A histidine on a strand of the target, a DUF5818 domain-containing protein from Sphingomonadaceae, was the landmark of this binding site. It offered a ring to lean against and a backbone open to hydrogen bonding. The binder was a nanobody, numbered here sequentially along its chain rather than by an antibody scheme.

Target: MPRGAAHLETGKLGHDGHGFLLLMDGGGRWRLDITRSQRKLVGEQVIVRGTRADFDLLDVHKIWQAGEPEPRTMYEALICLLGNFKT

Starting nanobody: QVQLVESGGGSAQPGGSLRLSCAVSGSLGKIFSVGWFRQAPGKQRELVARISAGNGRINYADSVKGRFTISRDNGWNTVYLQSNSLKPEDSAVYYCNVVSFDDDTGVIYDYWGQGTQVTVSS

Co-folded model of the target and the binder:
């Protein structure tokens, strides 16, 4: 698929000395452009929401531990809070 | 030291069969997957078959589905590829691959054998 395609992927988060990788349960792998703050997820089964930036690279929008609720961004959390007050 | 040694390659006639074996030795971390790849002259290495250790899922390249069967022994010491209904297009060097994962550090290790030649006459 072309660049910009949306992906929701599940797999094990690891690294190989060059960068971070998602090892998918069905086979294959993605290189991930995640920040150093996400290192606490290394070794865990994770879910990644992102867009394809290259044939084997995901531009990661969200990453979280599998089995946990999808995290809200600060913007999403604010919108939800404001919506509660308006109804 | 981890070693992967392929065997069982050789020549076959079209429609024939070969059974490839990969002996896995040494101290591995937790196995994530085992598989077979192949590379023909002038082409990129391509996946042939893979077993995921976590859930046992097997994936085949479309070009070999129904003809090739990957398997392994209970201890993950040997990985097999039963290659039936061989075609000239299957001629390549076949490589065994093991992916391991260190749960403590998160490091991914890729291990490769030296390869075994499969040649199917035209």
């Amino acid at each position: 698929m072309p660049r910009g395609a949306a992906h929701l992927e599940t797999g094990k988060l690891g690294h190989d000395g060059h960068g971070f990788l998602l090892l998918m349960d069905g086979g294959g792998r993605w290189r991930l452009d995640i920040t150093r703050s996400q290192r606490k997820l290394v070794g865990e089964q994770v879910i990644v929401r992102g867009t394809r930036a290259d044939f084997d690279l995901l531009d990661v929008h969200k990453i979280w531990q599998a089995g946990e609720p999808e995290p809200r961004t600060m913007y999403e959390a604010l919108i939800c809070l404001l919506g509660n007050f308006k109804t | 030291q981890v070693q992967l040694v392929e065997s069982g390659g050789g020549s076959a006639q079209p429609g024939g069969s070969l059974r490839l074996s990969c002996a896995v030795s040494g101290s591995l971390g937790k196995i994530f997957s085992v598989g077979w790849f192949r590379q023909a002259p002038g082409k990129q290495r391509e996946l042939v078959a893979r077993i995921s250790a976590g859930n046992g899922r097997i994936n085949y390249a479309d070009s070999v589905k129904g003809r090739f069967t990957i398997s392994r022994d209970n201890g993950w010491n040997t990985v097999y590829l039963q290659s039936n209904s061989l075609k000239p297009e299957d001629s390549a060097v076949y490589y065994c691959n093991v992916v391991s994962f260190d749960d403590d550090t998160g490091v991914i290790y890729d291990y490769w054998g030296q390869g075994t030649q499969v040649t199917v006459s035209s």

However plausible they seem, all the structures and binding effects described here were computed, not measured.

The histidine, H15, lay near the target's L21 and L23, with K12 and R29 supplying positive charge and a loop carrying D25 and G26 close by. The nanobody's CDR3 ran along H15, its CDR1 reached L23, and its CDR2 faced G26 and G27. Each step was made on the current lead, initially the starting nanobody, and compared with it.

## Step 1: I108R

The I108R variant was predicted to lose affinity for the target. In CDR3, I108 had nestled against the target's G14, H15, L21 and L23 while hydrogen bonding to H15, backbone to backbone. The arginine variant could not be placed reliably. A long, charged side chain probably suited this leucine-lined patch poorly, particularly with the target's R29 nearby.

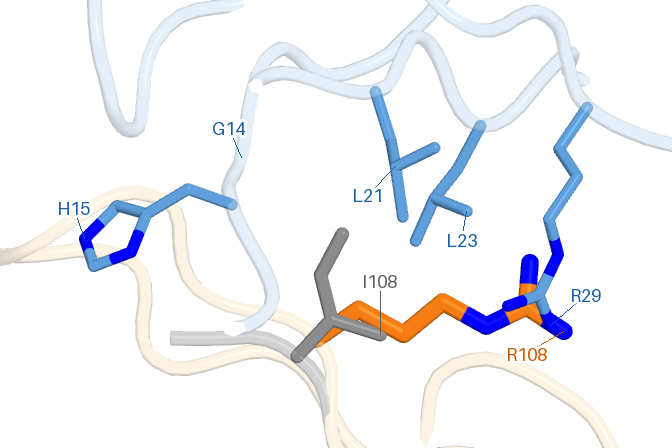
I108R laid onto the earlier pose near G14, H15, L21, L23 and R29, with the old side chain gray, the new one orange and target residues blue. Each close-up shows one of several predicted models, with close polar atoms joined by dashes; the discussion ignores those that don't recur across predictions.

## Step 2: D110W

Following D110W, the target was expected to be bound worse than by the current lead. D110 of CDR3 had formed a salt bridge with the target's R29. Tryptophan removed the negative charge and added bulk, either of which could explain why no dependable complex emerged.

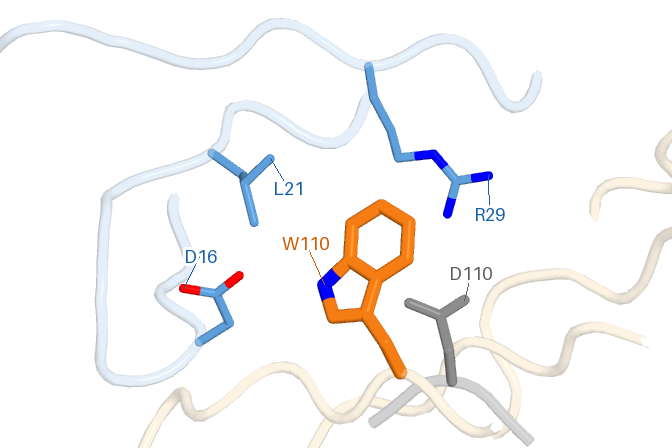
D110W with the target's D16, L21 and R29.

## Step 3: G106Q

Computed affinity decreased following G106Q, with the current lead as reference. G106 of CDR3 had shared a backbone hydrogen bond with the target's H15, and the variant's position on the target was uncertain. Glutamine could in principle make the same bond, so the contacts left the loss unexplained.

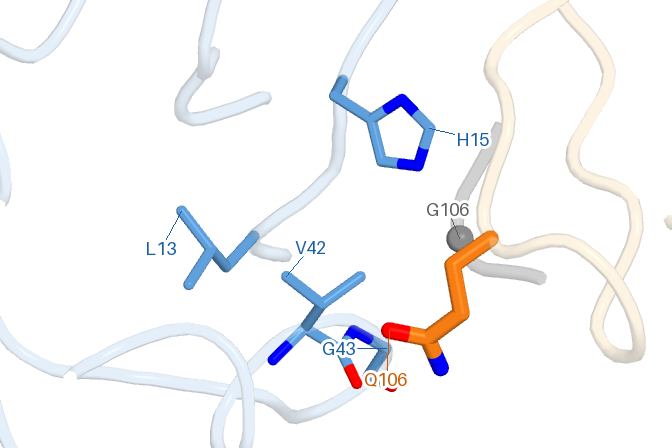
G106Q overlaid on the earlier pose beside the target's L13, H15, V42 and G43.

## Step 4: T105R

The T105R variant showed poorer predicted binding. T105, also in CDR3, had hydrogen bonded through its backbone to the target's H15, whereas the arginine variant had no trustworthy binding geometry. Exchanging a short, branched side chain for a long cation may have unsettled the loop.

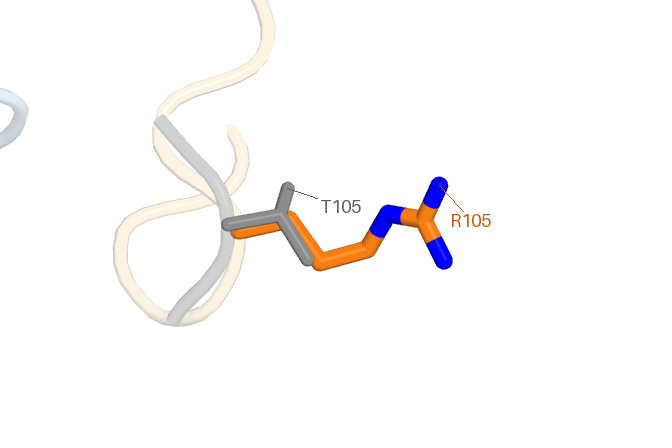
T105R, with no target residue close enough to be drawn.

## Step 5: N59Q/V99P

The N59Q/V99P variant was compared with the current lead, and its modelled binding was judged worse. N59 of CDR2 had only grazed the target's G26, and V99 of CDR3 had brushed L23 and R29. No clear binding mode remained. Proline removes a backbone hydrogen bond donor and glutamine lengthens the amide side chain, but their effects could not be separated.

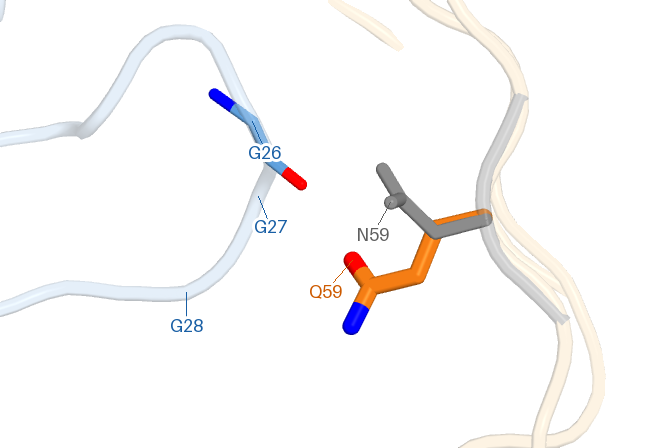
N59Q superimposed on the earlier pose near the target's G26, G27 and G28.

## Step 6: R50K

Binding to the target after R50K was reduced, according to the prediction. R50 of CDR2 had rested against the target's G27, and the lysine variant did not settle convincingly. Since lysine kept the positive charge, charge alone evidently did not describe what this position needed.

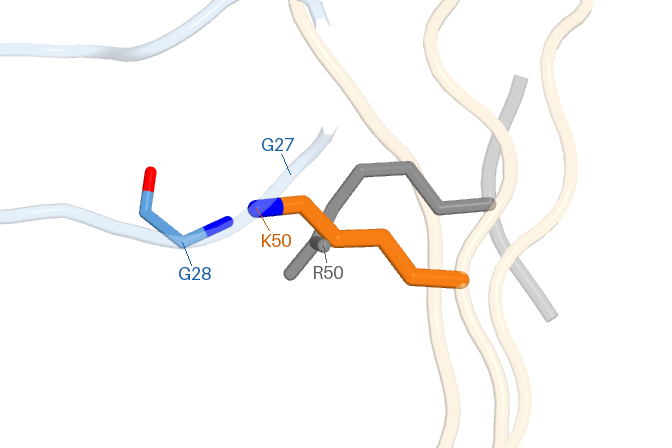
R50K beside the target's G27 and G28.

## Step 7: F32W/R50S

The F32W/R50S variant was predicted to keep roughly the affinity of the current lead. In CDR1, F32 had leaned on the target's L23, and the larger tryptophan reached K12 as well. S50 gave up arginine's contact with G27. A gain may have offset a loss, or both replacements may have been neutral. The starting nanobody remained the lead.

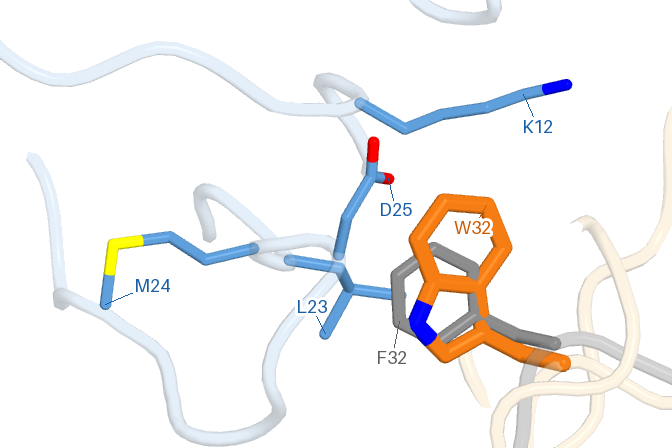
F32W among the target's K12, L23, M24 and D25.

## Step 8: G54R

Following G54R, the target was expected to be bound better than by the current lead. G54 of CDR2 had made no lasting contact, but arginine formed a salt bridge with the target's D25, and the binder's N59 came to rest against G26. Pairing with that acidic side chain was the likely benefit. G54R was carried forward.

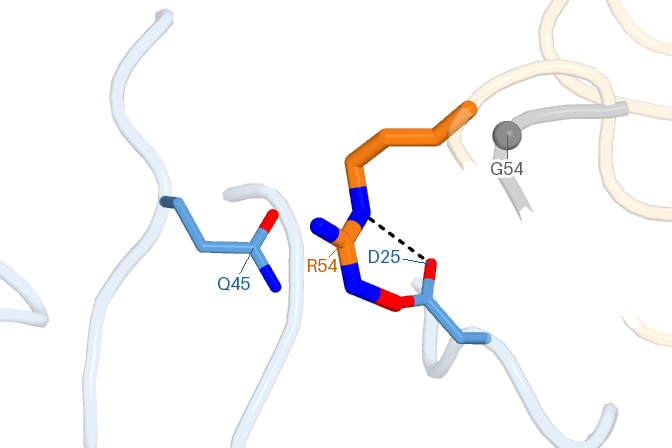
G54R with the target's D25 and Q45.

## Step 9: I108V

Relative to the current lead, computed affinity increased following I108V. Valine preserved isoleucine's contacts with the target's G14, H15, L21 and L23, including the backbone bond. The differences appeared in CDR2: S52 hydrogen bonded to the backbone of D25 and met G26, R54 hydrogen bonded to Q45, and N59 drew back from G26. The smaller, still hydrophobic side chain may have let the whole nanobody sit more favorably. This variant became the lead.

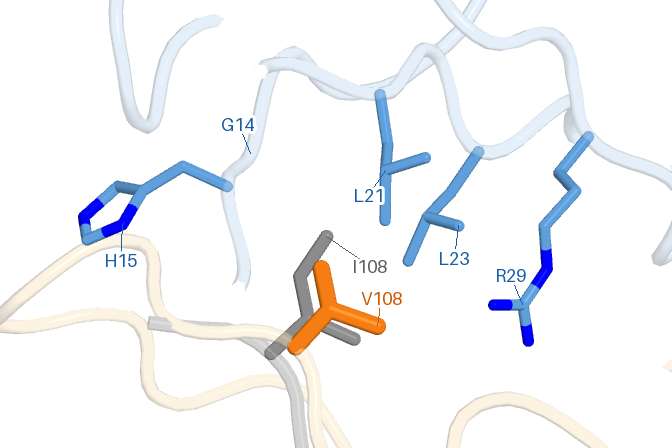
I108V among the target's G14, H15, L21, L23 and R29.

## Step 10: R50H/R54P

The R50H/R54P variant showed much poorer predicted binding. In the lead, R50 had touched the target's G27 and hydrogen bonded to its backbone, while R54 had engaged K12, D25 and Q45. The variant lacked a credible docked position. Histidine has less reach than arginine and proline cannot form a salt bridge, so either CDR2 replacement could have contributed.

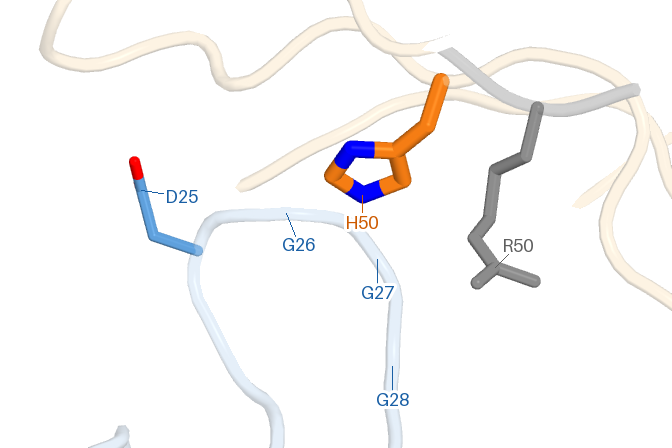
R50H near the target's D25, G26, G27 and G28.

## Step 11: V107H

Set against the current lead, the V107H variant was judged far worse in modelled binding. V107 of CDR3 had lain against the target's H15, and with histidine there the complex could not be modelled with assurance. A polar ring had replaced a small hydrophobic group in this version of the loop, but the contacts did not explain so large a loss.

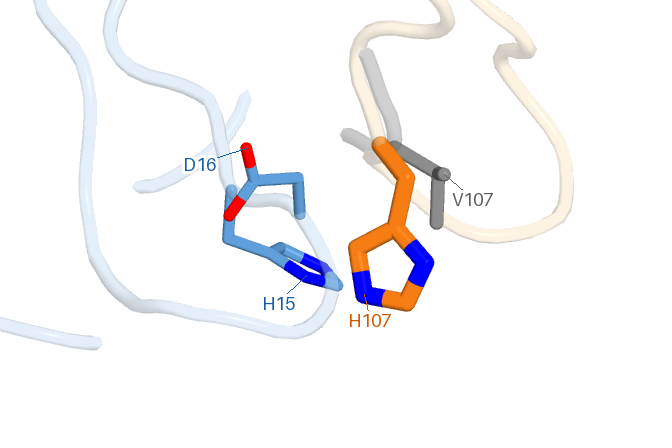
V107H laid onto the earlier pose beside the target's H15 and D16.

## Step 12: F32V

Predicted binding to the target after F32V was sharply reduced. The CDR1 phenylalanine had by then spanned the target's K12, L23 and M24, and the valine variant found no reliable fit. Valine is hydrophobic too, but was probably too short to cover a surface that an aromatic ring could reach across.

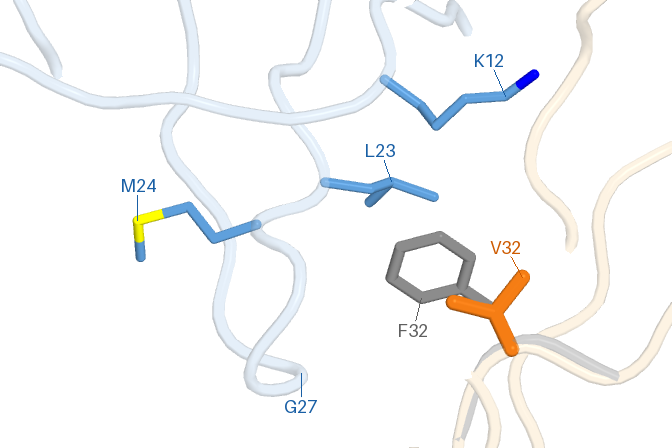
F32V overlaid on the earlier pose near the target's K12, L23, M24 and G27.

## Step 13: N55Y

The N55Y variant was predicted to lose a great deal of affinity. N55 of CDR2 had hydrogen bonded to the backbone of the target's D25. With tyrosine, the arrangement of the complex was left in doubt. A compact amide suits a close approach to backbone, which a bulky ring may have obstructed.

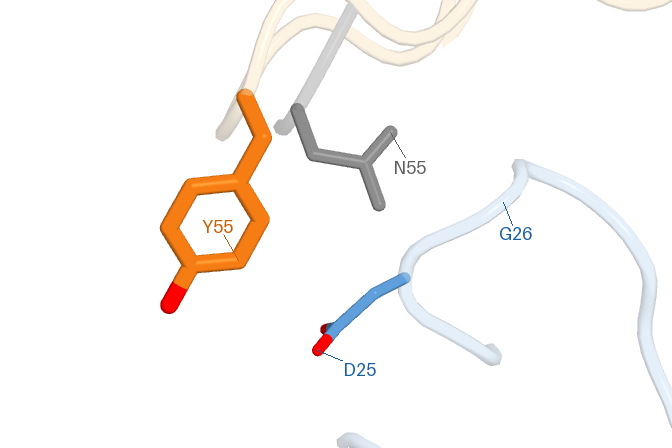
N55Y beside the target's D25 and G26.

## Step 14: S33L

Following S33L, the target was expected to be bound far worse than by the current lead. S33 of CDR1 had only skimmed the target's G27, yet the leucine variant gave no convincing complex. A light contact need not mean spare room, and leucine may have crowded the target's loop.

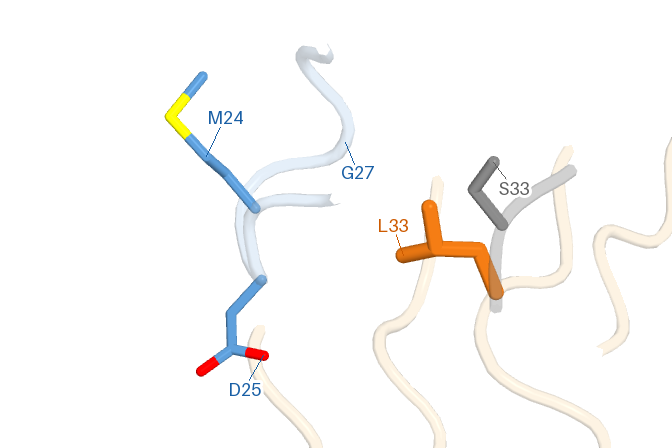
S33L near the target's M24, D25 and G27.

## Step 15: R57N/G106N

Computed affinity increased over that of the current lead following R57N/G106N. In CDR3, N106 kept glycine's backbone bond with the target's H15 and added contact with V42 and G43. In CDR2, N57 touched G26 more lightly than arginine had. Elsewhere, R50 lost its hydrogen bond to G27, and the binder's F101 lost contact with L23 and G43.

The newly covered surface may have outweighed these losses, though neither replacement was tested alone, and the contacts did not reveal why glutamine at 106 had fared differently. Both replacements were carried forward.

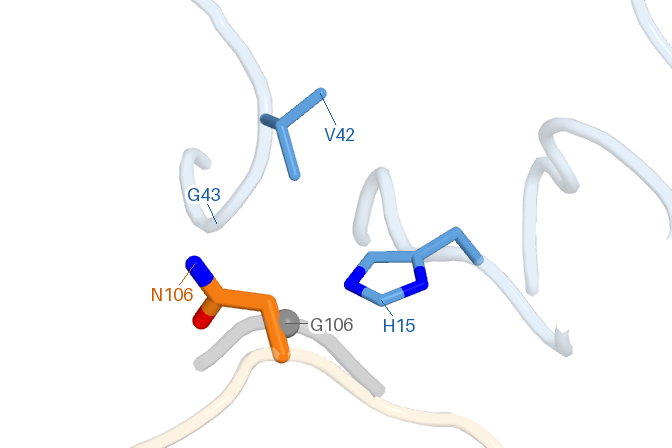
G106N with the target's H15, V42 and G43.

## Step 16: F32K/V108Y

The F32K/V108Y variant showed far poorer predicted binding. F32 had covered the target's K12 and L23, and V108 had fitted against G14, H15, L21 and L23. The variant could not be positioned with any certainty. Lysine at 32 may have been repelled by K12, and tyrosine may have overfilled the space at 108, but the blame could not be divided.

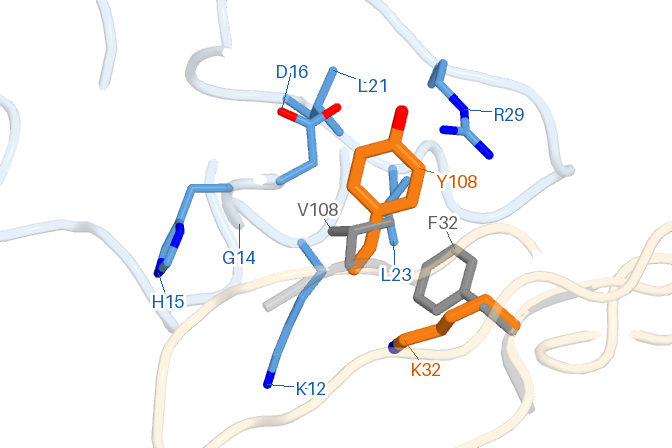
F32K/V108Y superimposed on the earlier pose near the target's K12, H15, L21, L23 and R29.

## Step 17: N106Y/V107H

When the N106Y/V107H variant was weighed against the current lead, its modelled binding was judged better. Y106 retained the backbone bond with the target's H15 and the contacts with V42 and G43, where its ring may have offered a broader surface. H107 touched D16 as well as H15. The binder's N57 gained a hydrogen bond to the backbone of G26, while its D103 lost a salt bridge with K12.

V107H alone had fared very badly in step 11, so its effect apparently depended on the surrounding sequence, which now differed at 57 and 106. The pair entered the lead together.

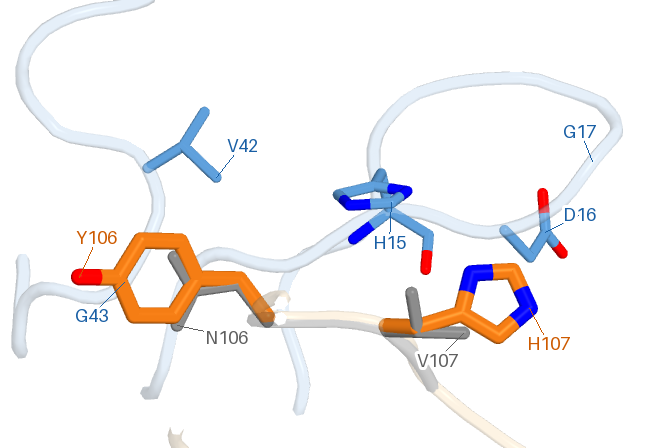
N106Y/V107H among the target's H15, D16, G17, V42 and G43.

## Step 18: R54S

Binding to the target after R54S was predicted to be reduced. Serine still touched the target's D25 but lost arginine's salt bridge with it and the hydrogen bond to Q45. The binder's F32 shifted from K12 toward M24 and G27, R50 regained its hydrogen bond to G27, and N57 let go of G26. Together with step 8, this suggested that arginine's charge and reach mattered, and R54 was kept.

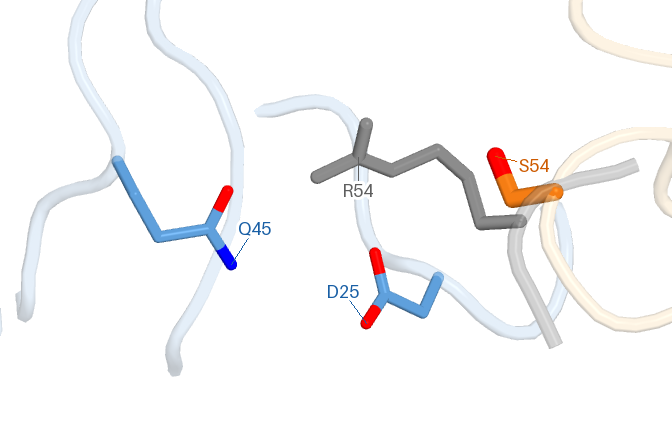
R54S with the target's D25 and Q45.

## The final design and its target

The best design overall came from step 17 and differed from the start by G54R/R57N/G106Y/V107H/I108V. It was predicted to bind far better than the starting nanobody, with moderate confidence in the modelled interface.

Final nanobody: QVQLVESGGGSAQPGGSLRLSCAVSGSLGKIFSVGWFRQAPGKQRELVARISARNGNINYADSVKGRFTISRDNGWNTVYLQSNSLKPEDSAVYYCNVVSFDDDTYHVYDYWGQGTQVTVSS

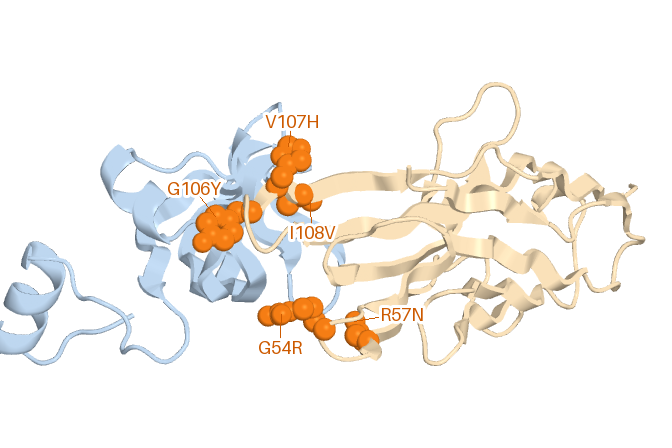
The final complex, with the target pale blue, the binder pale orange and the side chains that differ from the start as orange spheres.

The predictions favored a CDR3 whose backbone hydrogen bonded to the target's H15 at binder positions 105, 106 and 108. They preferred a compact hydrophobic residue at 108, with valine ahead of isoleucine, against L21 and L23, and an aspartate at 110 facing R29. Y106 over V42 and G43 and H107 beside H15 and D16 were supported as a pair. In CDR1, an aromatic ring at 32 suited the surface of K12 and L23, which F101 of CDR3 also covered.

Around the target's D25 and G26, the predictions favored arginine at binder position 54 for the salt bridge and the bond to Q45, with small polar residues at 52, 55, 57 and 59 meeting the backbone. They argued against arginine at 105 or 108, lysine at 50, glutamine at 106, valine at 32, and bulky replacements at 33, 55 or 110.